# Side-chain swaps in an antibody Fv against ribosomal protein uL29

The target was the large ribosomal subunit protein uL29 from Blattabacterium.

Target sequence: MKNSEIKTLLIDDLIYEIQVHEKNYQNIKFYHSIKIHKNPMIIRILRRKIARLKTELNKKINDRKTKKI

Starting Fv, with VH and VL each numbered sequentially: VH: QVQLVQSGAEVKKPGASVKVSCRASGYSLFSDFISWVRQAPGQGLEWMGWILFQLGHTDYSQKLQGRVTMTTDTSTNTVYMELRTLQSDDTAVYYCARSGGDGEYDDDDDALDVWGQGTTVTVSS VL: DVVMTQSPLSLPVTLGQPASISCRSSQSLLNSKGNTYLNWFQQGPGQSPRRLIYKASNRASGVPDRFSGSGSGTDFTLKISRVEAEDVGVYYCMQDLQEPITFGGGTKVEIK

All structures here were predicted, and every binding outcome was computed from their interfaces rather than measured.

## VH H57P and VL Y37K

The starting Fv served as the first template. It could not be placed reliably on the target, so neither VH H57 in CDR-H2 nor VL Y37 in CDR-L1 had known partners. With both swaps, the complex was predicted to be less stable, and the template was kept.

The mutant's placement was also uncertain. Proline restricts the backbone and lysine trades a ring for a flexible charge, but there were no contacts to show whether either mattered.

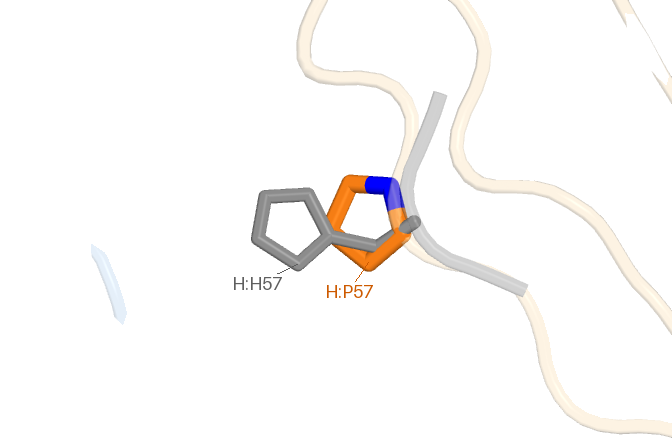
VH H57P, with the old binder overlaid on the new pose, the old side chain gray and the new one orange; target residues, blue in the close-ups, are too distant to appear here. The close-ups each come from a single predicted structure, whose polar contacts are dashed; the description keeps to bonds found in a majority of the models.

## VH Q54T and VH D59Y

These swaps shortened one CDR-H2 side chain and replaced an acid with an aromatic ring. Neither old residue had assignable contacts. The mutant was predicted to bind more loosely and was dropped.

Again no dependable pose emerged, leaving the decline unexplained.

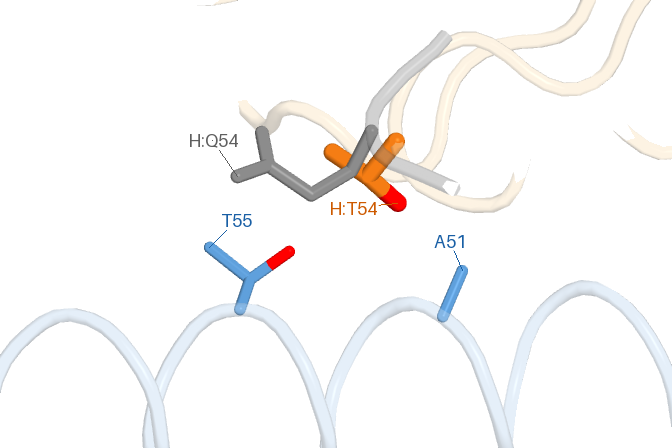
VH Q54T near target A51 and T55, with the old binder overlaid on the new pose.

## VH S99E

VH S99, at the base of CDR-H3, likewise had no established partner. Glutamate there was computed to disfavor binding, so serine stayed.

The pose remained unresolved. Although the target was rich in lysine, another acid in this already very acidic loop did not help.

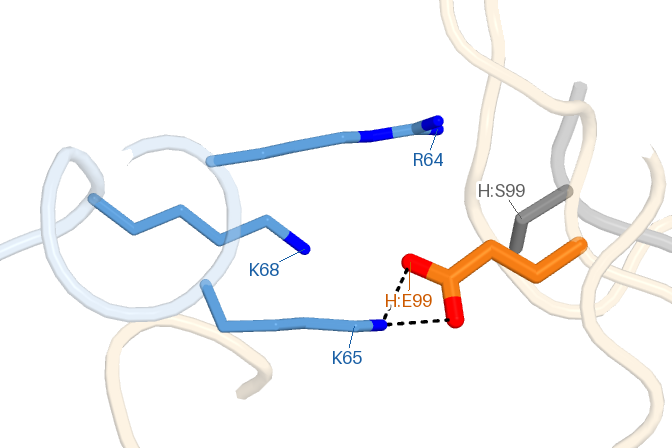
VH S99E with target R64, K65 and K68.

## VH D102Y and VH E104R

Two CDR-H3 acids, neither with known contacts, became tyrosine and arginine. The mutant was predicted to outperform the template and took its place.

The Fv now settled into a defined pose, with VH Y102 and VH R104 each just grazing target D12. Such light contact hardly explained the gain. Removing negative charge near that aspartate may have relieved repulsion, although the two swaps could not be separated.

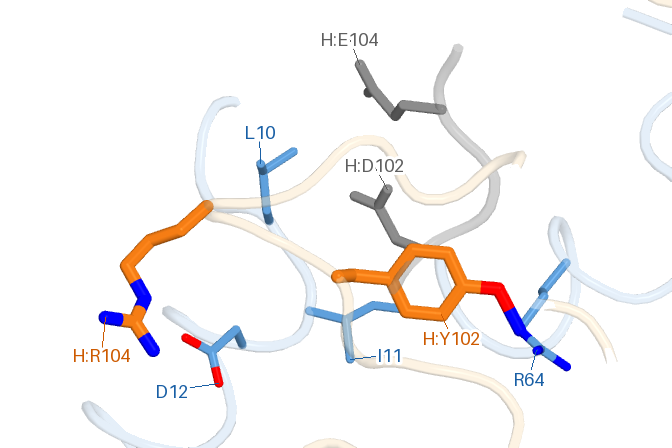
VH D102Y and VH E104R with target L10, I11, D12 and R64.

## VL S32E

VL S32 in CDR-L1 held the backbone of target K68 through both its main chain and its hydroxyl. The glutamate mutant was predicted to bind about as well, and the template stood.

VL E32 kept the main-chain hydrogen bond, lost the hydroxyl's bond and leaned against target I69. The exchange probably evened out. No salt bridge formed with the nearby lysine.

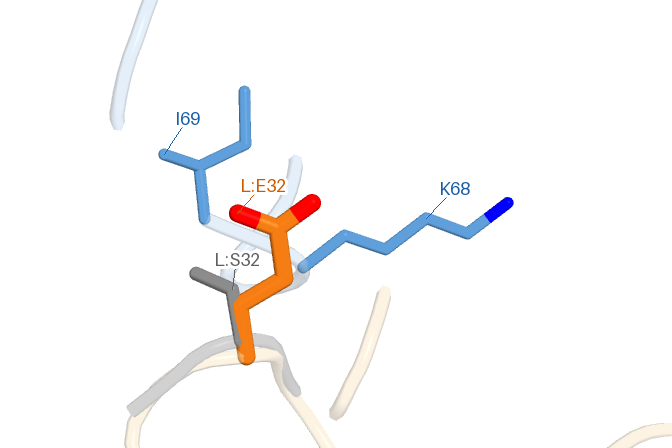
VL S32E with target K68 and I69.

## VH H57R

In the template, VH H57 hydrogen-bonded to target N58 and rested against target I61. With arginine there, the complex was predicted to be more stable, and this mutant became the template.

VH R57 kept both contacts and added a hydrogen bond to target N62. Elsewhere, VH F33 came to lie against target I11. Arginine's length and multiple donor groups probably let it span asparagines one helical turn apart while its aliphatic stem covered the isoleucine.

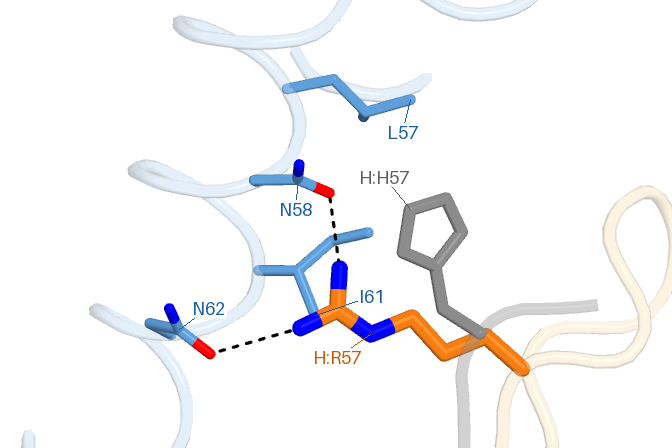
VH H57R with target L57, N58, I61 and N62.

## VH W50Y and VH L55E

Both swaps fell in CDR-H2, where VH W50 lay against target I61 and VH L55 against target I15. Predicted binding was far looser, and the mutant was discarded.

It no longer had a reliable pose. A smaller ring may have covered target I61 poorly, and a carboxylate is an unsuitable neighbor for an isoleucine. Either change could have disrupted this hydrophobic patch.

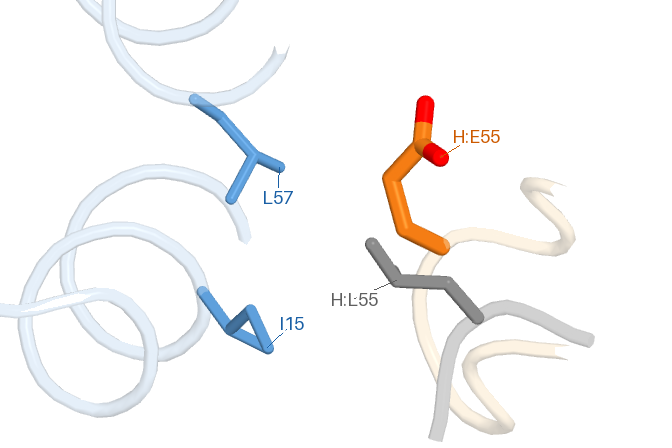
VH L55E with target I15 and L57.

## VH F33Q and VL D96F

VH F33 in CDR-H1 contacted target I11 and R64, while VL D96 in CDR-L3 formed a salt bridge with target K67. Together, the swaps were computed to disfavor binding strongly, so neither was kept.

The Fv could no longer be placed with confidence. Losing an aromatic surface and a charge pair at once was a plausible cause, with each one's share unknown.

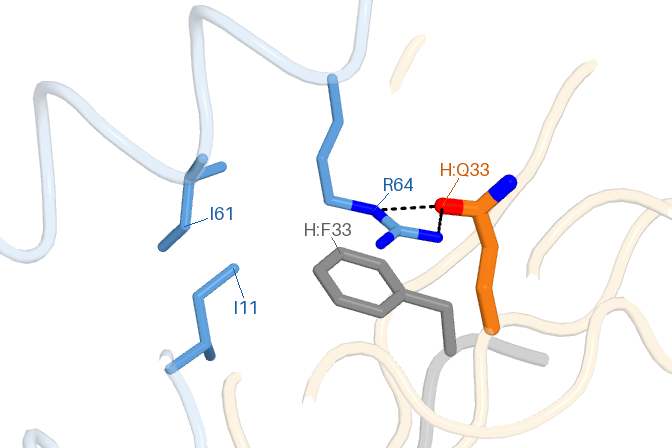
VH F33Q with target I11, I61 and R64.

## VH Y105S and VH D106Q

In CDR-H3, VH Y105 had no persistent target contact and VH D106 only brushed target L10. The mutant was predicted to surpass the template, and both swaps were carried forward.

VH S105 skimmed target L10, and VH Q106 sat against it. VH Y102 gained contact with target R64, VH G103 made a main-chain hydrogen bond to target D12, and VL E99 formed a salt bridge with target R64. Shedding an idle ring and another acid may have let the loop settle closer.

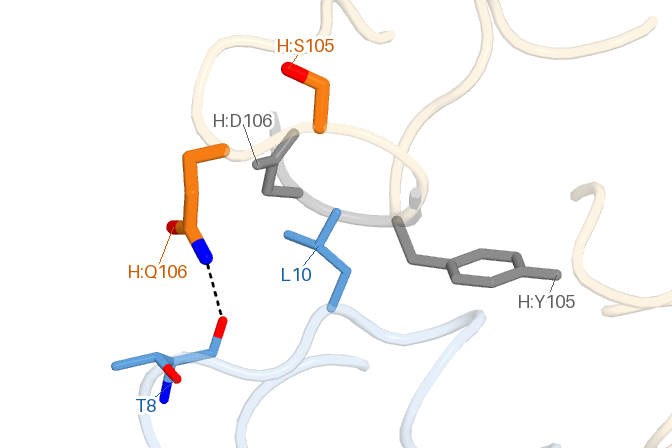
VH Y105S and VH D106Q with target T8 and L10, the old binder overlaid on the new pose.

## VH G103L and VL L97Y

VH G103 made main-chain hydrogen bonds to target I11 and D12. VL L97 in CDR-L3 made one to target K67 and lay along target K67 and K68. This mutant was predicted to bind worse and was set aside.

VL Y97 preserved the leucine's contacts, whereas VH L103 lost both hydrogen bonds and merely grazed target L10. A salt bridge from VH D59 to target K65 and contact between VL K33 and target I69 appeared. However, VH F30 left target Q19, VH Y102 left target R64, and the VL D96 salt bridge broke. The glycine swap was the likelier cause, since a side chain could obstruct a close backbone approach, but it was not tested alone.

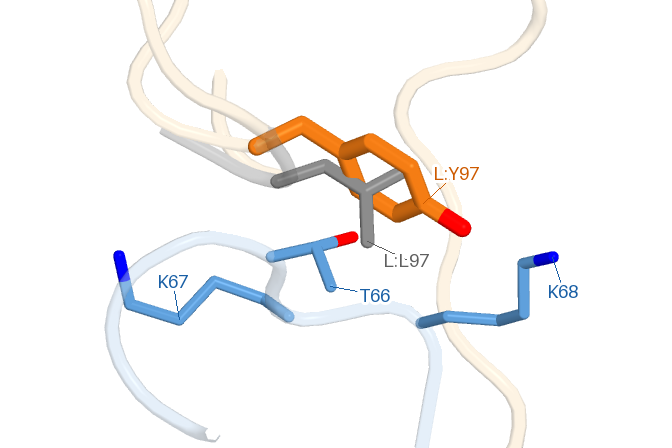
VL L97Y with target T66, K67 and K68.

## VL S32I and VL L97E

Both residues gripped the target's C-terminal tail. VL S32 bonded to the backbone of target K68, and VL L97 bonded to that of target K67 while flanking both lysines. With these swaps the complex was predicted to be much less stable, and the template was retained.

No trustworthy pose remained. Isoleucine removed a hydroxyl, although that loss had been tolerated in VL S32E. Its branched shape may have fitted badly, or glutamate may have been a poor cover for the lysines' hydrocarbon stems.

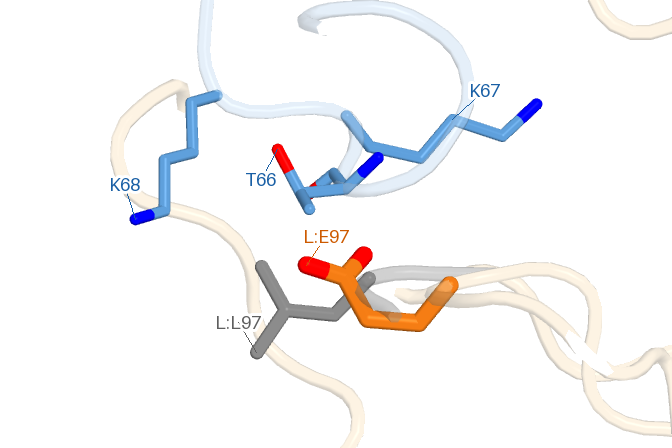
VL L97E with target T66, K67 and K68.

## VH L55F

VH L55 rested on target I15. The phenylalanine mutant was predicted to bind more loosely, so leucine stayed.

VH F55 reached target I18 and L57 as well as I15, and VH Q54 gained a hydrogen bond to target Q19. However, VH R57 lost its bond to target N58 and came near the like-charged target K65, while VL E99 lost its salt bridge to target R64. The larger ring apparently gained local contact by shifting the Fv off its polar partners.

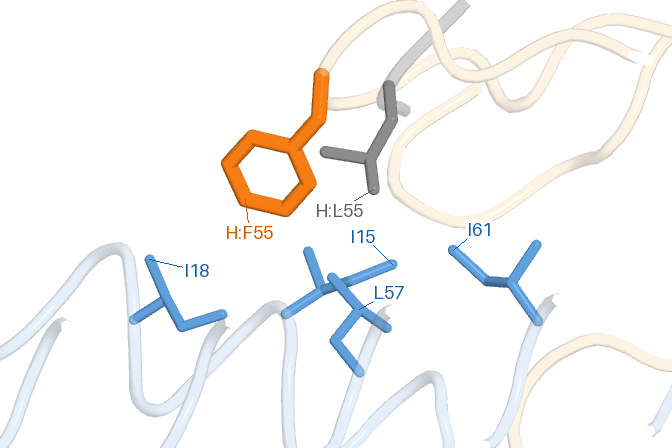
VH L55F with target I15, I18, L57 and I61.

## VL Y37R and VL L97D

VL Y37 lay against target K67, and VL L97 contacted that lysine and target K68 as before. The two swaps were computed to disfavor binding heavily and were rejected.

The pose became indeterminate. Arginine may have repelled target K67, while aspartate offered little nonpolar surface. As with VL L97E, a mutant placing an acid beside these lysines fared badly, though neither acid was tested alone.

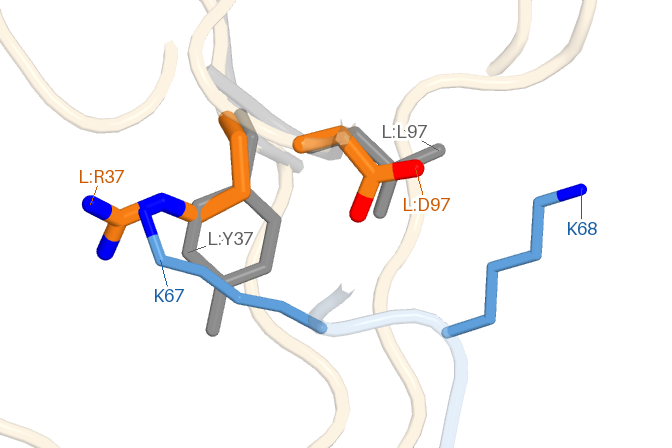
VL L97D and VL Y37R with target K67 and K68, the mutant overlaid on the earlier design's pose.

## VH R57Q and VH G103Y

In this template, VH R57 hydrogen-bonded to target N58 and touched target I61, while VH G103 bonded to the backbone of target I11 and D12. The template was predicted to be the better binder by a wide margin and was kept.

VH Q57 retained only the isoleucine contact. VH Y103 met target I11 and hydrogen-bonded to target R64, but the main-chain bonds were gone. VH F30 left target D12 and VH Y102 left target R64, although VH D59 gained a salt bridge to target K65. The new contacts probably could not replace the hydrogen bonds lost at both sites.

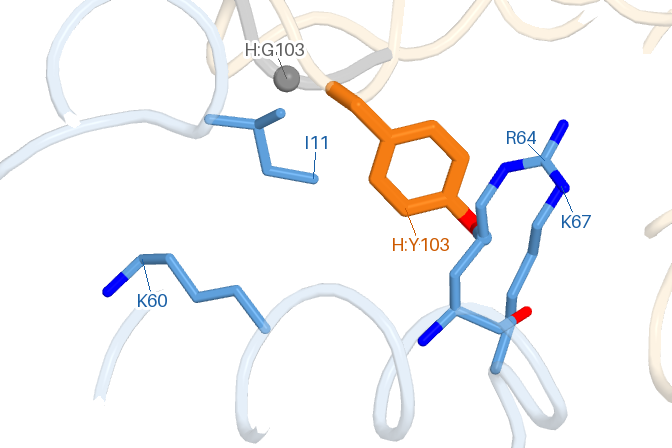
VH G103Y with target I11, K60, R64 and K67.

## VH G101S and VH Y102F

VH G101 had no lasting target contact. VH Y102 touched target I11 and R64 and hydrogen-bonded to the latter's backbone. The mutant was predicted to bind better and became the template.

VH S101 still had no steady partner, and VH F102 kept only the contact with target R64. VH D59 gained a salt bridge to target K65, while VL D96 and VL E99 lost theirs to target K67 and R64, respectively. These contacts did not explain the gain. Serine may have stiffened the loop, or phenylalanine may have been easier to bury.

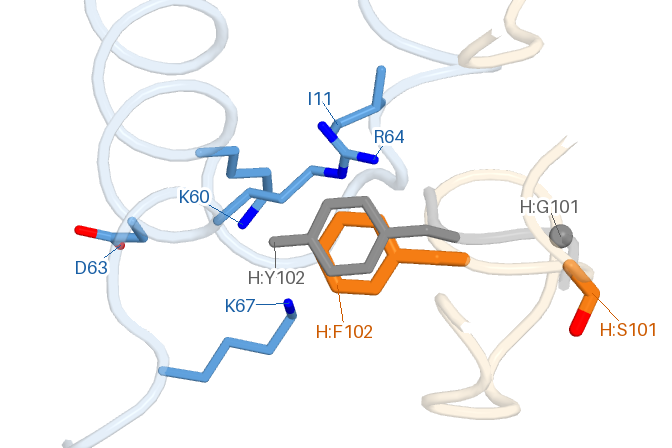
VH Y102F and VH G101S with target I11, K60, D63, R64 and K67.

## VH S31A and VL E99H

VH S31 in CDR-H1 touched and hydrogen-bonded to target D12. VL E99 in CDR-L3 lay against target K65 and shared a main-chain hydrogen bond with it. With both swaps the complex was predicted to be far less stable, and the template stood.

VH A31 still touched target D12 but lacked the hydrogen bond, while VL H99 kept the glutamate's contacts. VH W50 moved from target I61 to R64, and VH F30 and VH Q54 both left target Q19. VH Q106 gained contact with target L10, and VH D108 gained a hydrogen bond to target K67. Losing the hydroxyl, or the negative charge near the basic tail, may have let the Fv slide.

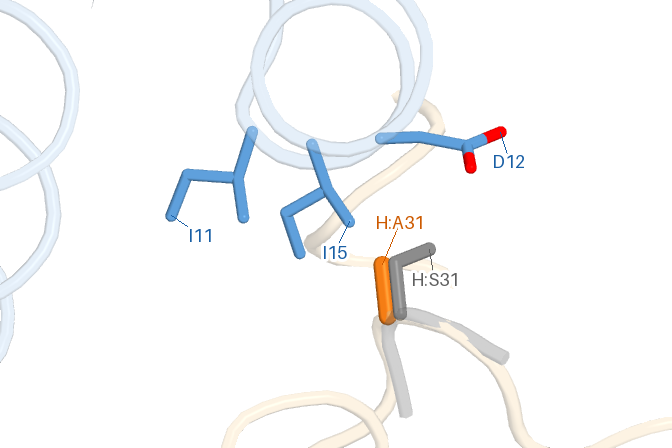
VH S31A with target I11, D12 and I15.

## VH F33G and VL Y37N

VH F33 contacted target I11 and R64, and VL Y37 contacted target K67. Predicted binding was much looser, and the mutant was dropped.

No dependable pose was found. Both swaps removed rings that had lain against long, basic side chains, probably leaving gaps. Which loss mattered more was unresolved.

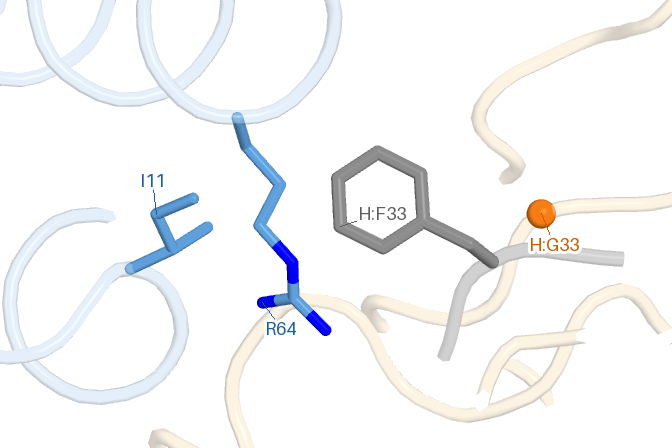
VH F33G with target I11 and R64.

## The resulting Fv

The best design overall was the VH G101S and VH Y102F mutant. Relative to the start, it carried H57R, G101S, D102F, E104R, Y105S and D106Q in VH, with VL unchanged. It was predicted to bind far better than the starting Fv, through a confidently modelled interface.

Final sequence: VH: QVQLVQSGAEVKKPGASVKVSCRASGYSLFSDFISWVRQAPGQGLEWMGWILFQLGRTDYSQKLQGRVTMTTDTSTNTVYMELRTLQSDDTAVYYCARSGSFGRSQDDDDALDVWGQGTTVTVSS VL: DVVMTQSPLSLPVTLGQPASISCRSSQSLLNSKGNTYLNWFQQGPGQSPRRLIYKASNRASGVPDRFSGSGSGTDFTLKISRVEAEDVGVYYCMQDLQEPITFGGGTKVEIK

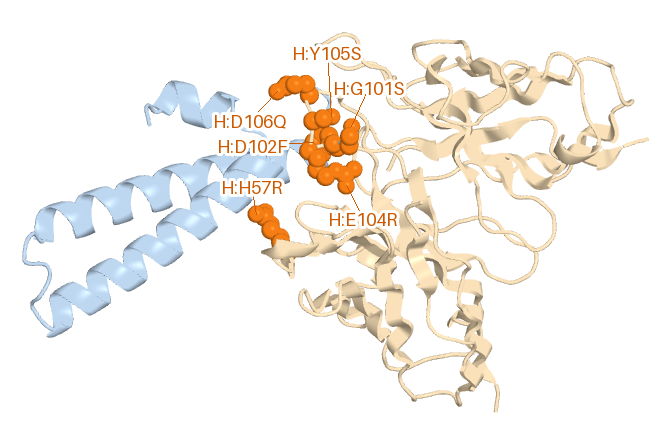
The whole final complex, with the target pale blue, the binder pale orange and side chains that differ from the start as orange spheres.

## What the predictions favored against uL29

On the target's helices, the predictions favored nonpolar cover for I11, I15 and I61, supplied by VH F30, F33, W50, L52 and L55. Size mattered, as leucine outdid phenylalanine at VH 55. Arginine at VH 57, reaching target N58 and N62, was the only improvement traced to a single swap.

Around target D12, the favored designs had a hydroxyl at VH 31, glycine at VH 103 for backbone pairing, and fewer acids in the nearby part of CDR-H3. Acids remained where they had basic partners: VH D59 with target K65, and VH D110 with target R64 and K67. Target R64 also took a hydrogen bond from VH S99 and lay against VH F33 and F102.

Along the target's tail, the predictions favored main-chain hydrogen bonds from VL E99, L97 and S32 to target K65, K67 and K68, respectively, with VL Y37 and L97 covering the lysine stems.

They disfavored removing the rings at VH 33 and VL 37, adding bulk at VH 103, and placing acids at VH 55 or VL 97, although all of that evidence came from paired swaps. A nearby lysine alone was not reason enough to add an acid, as VH S99E lowered predicted binding and VL S32E left it about the same.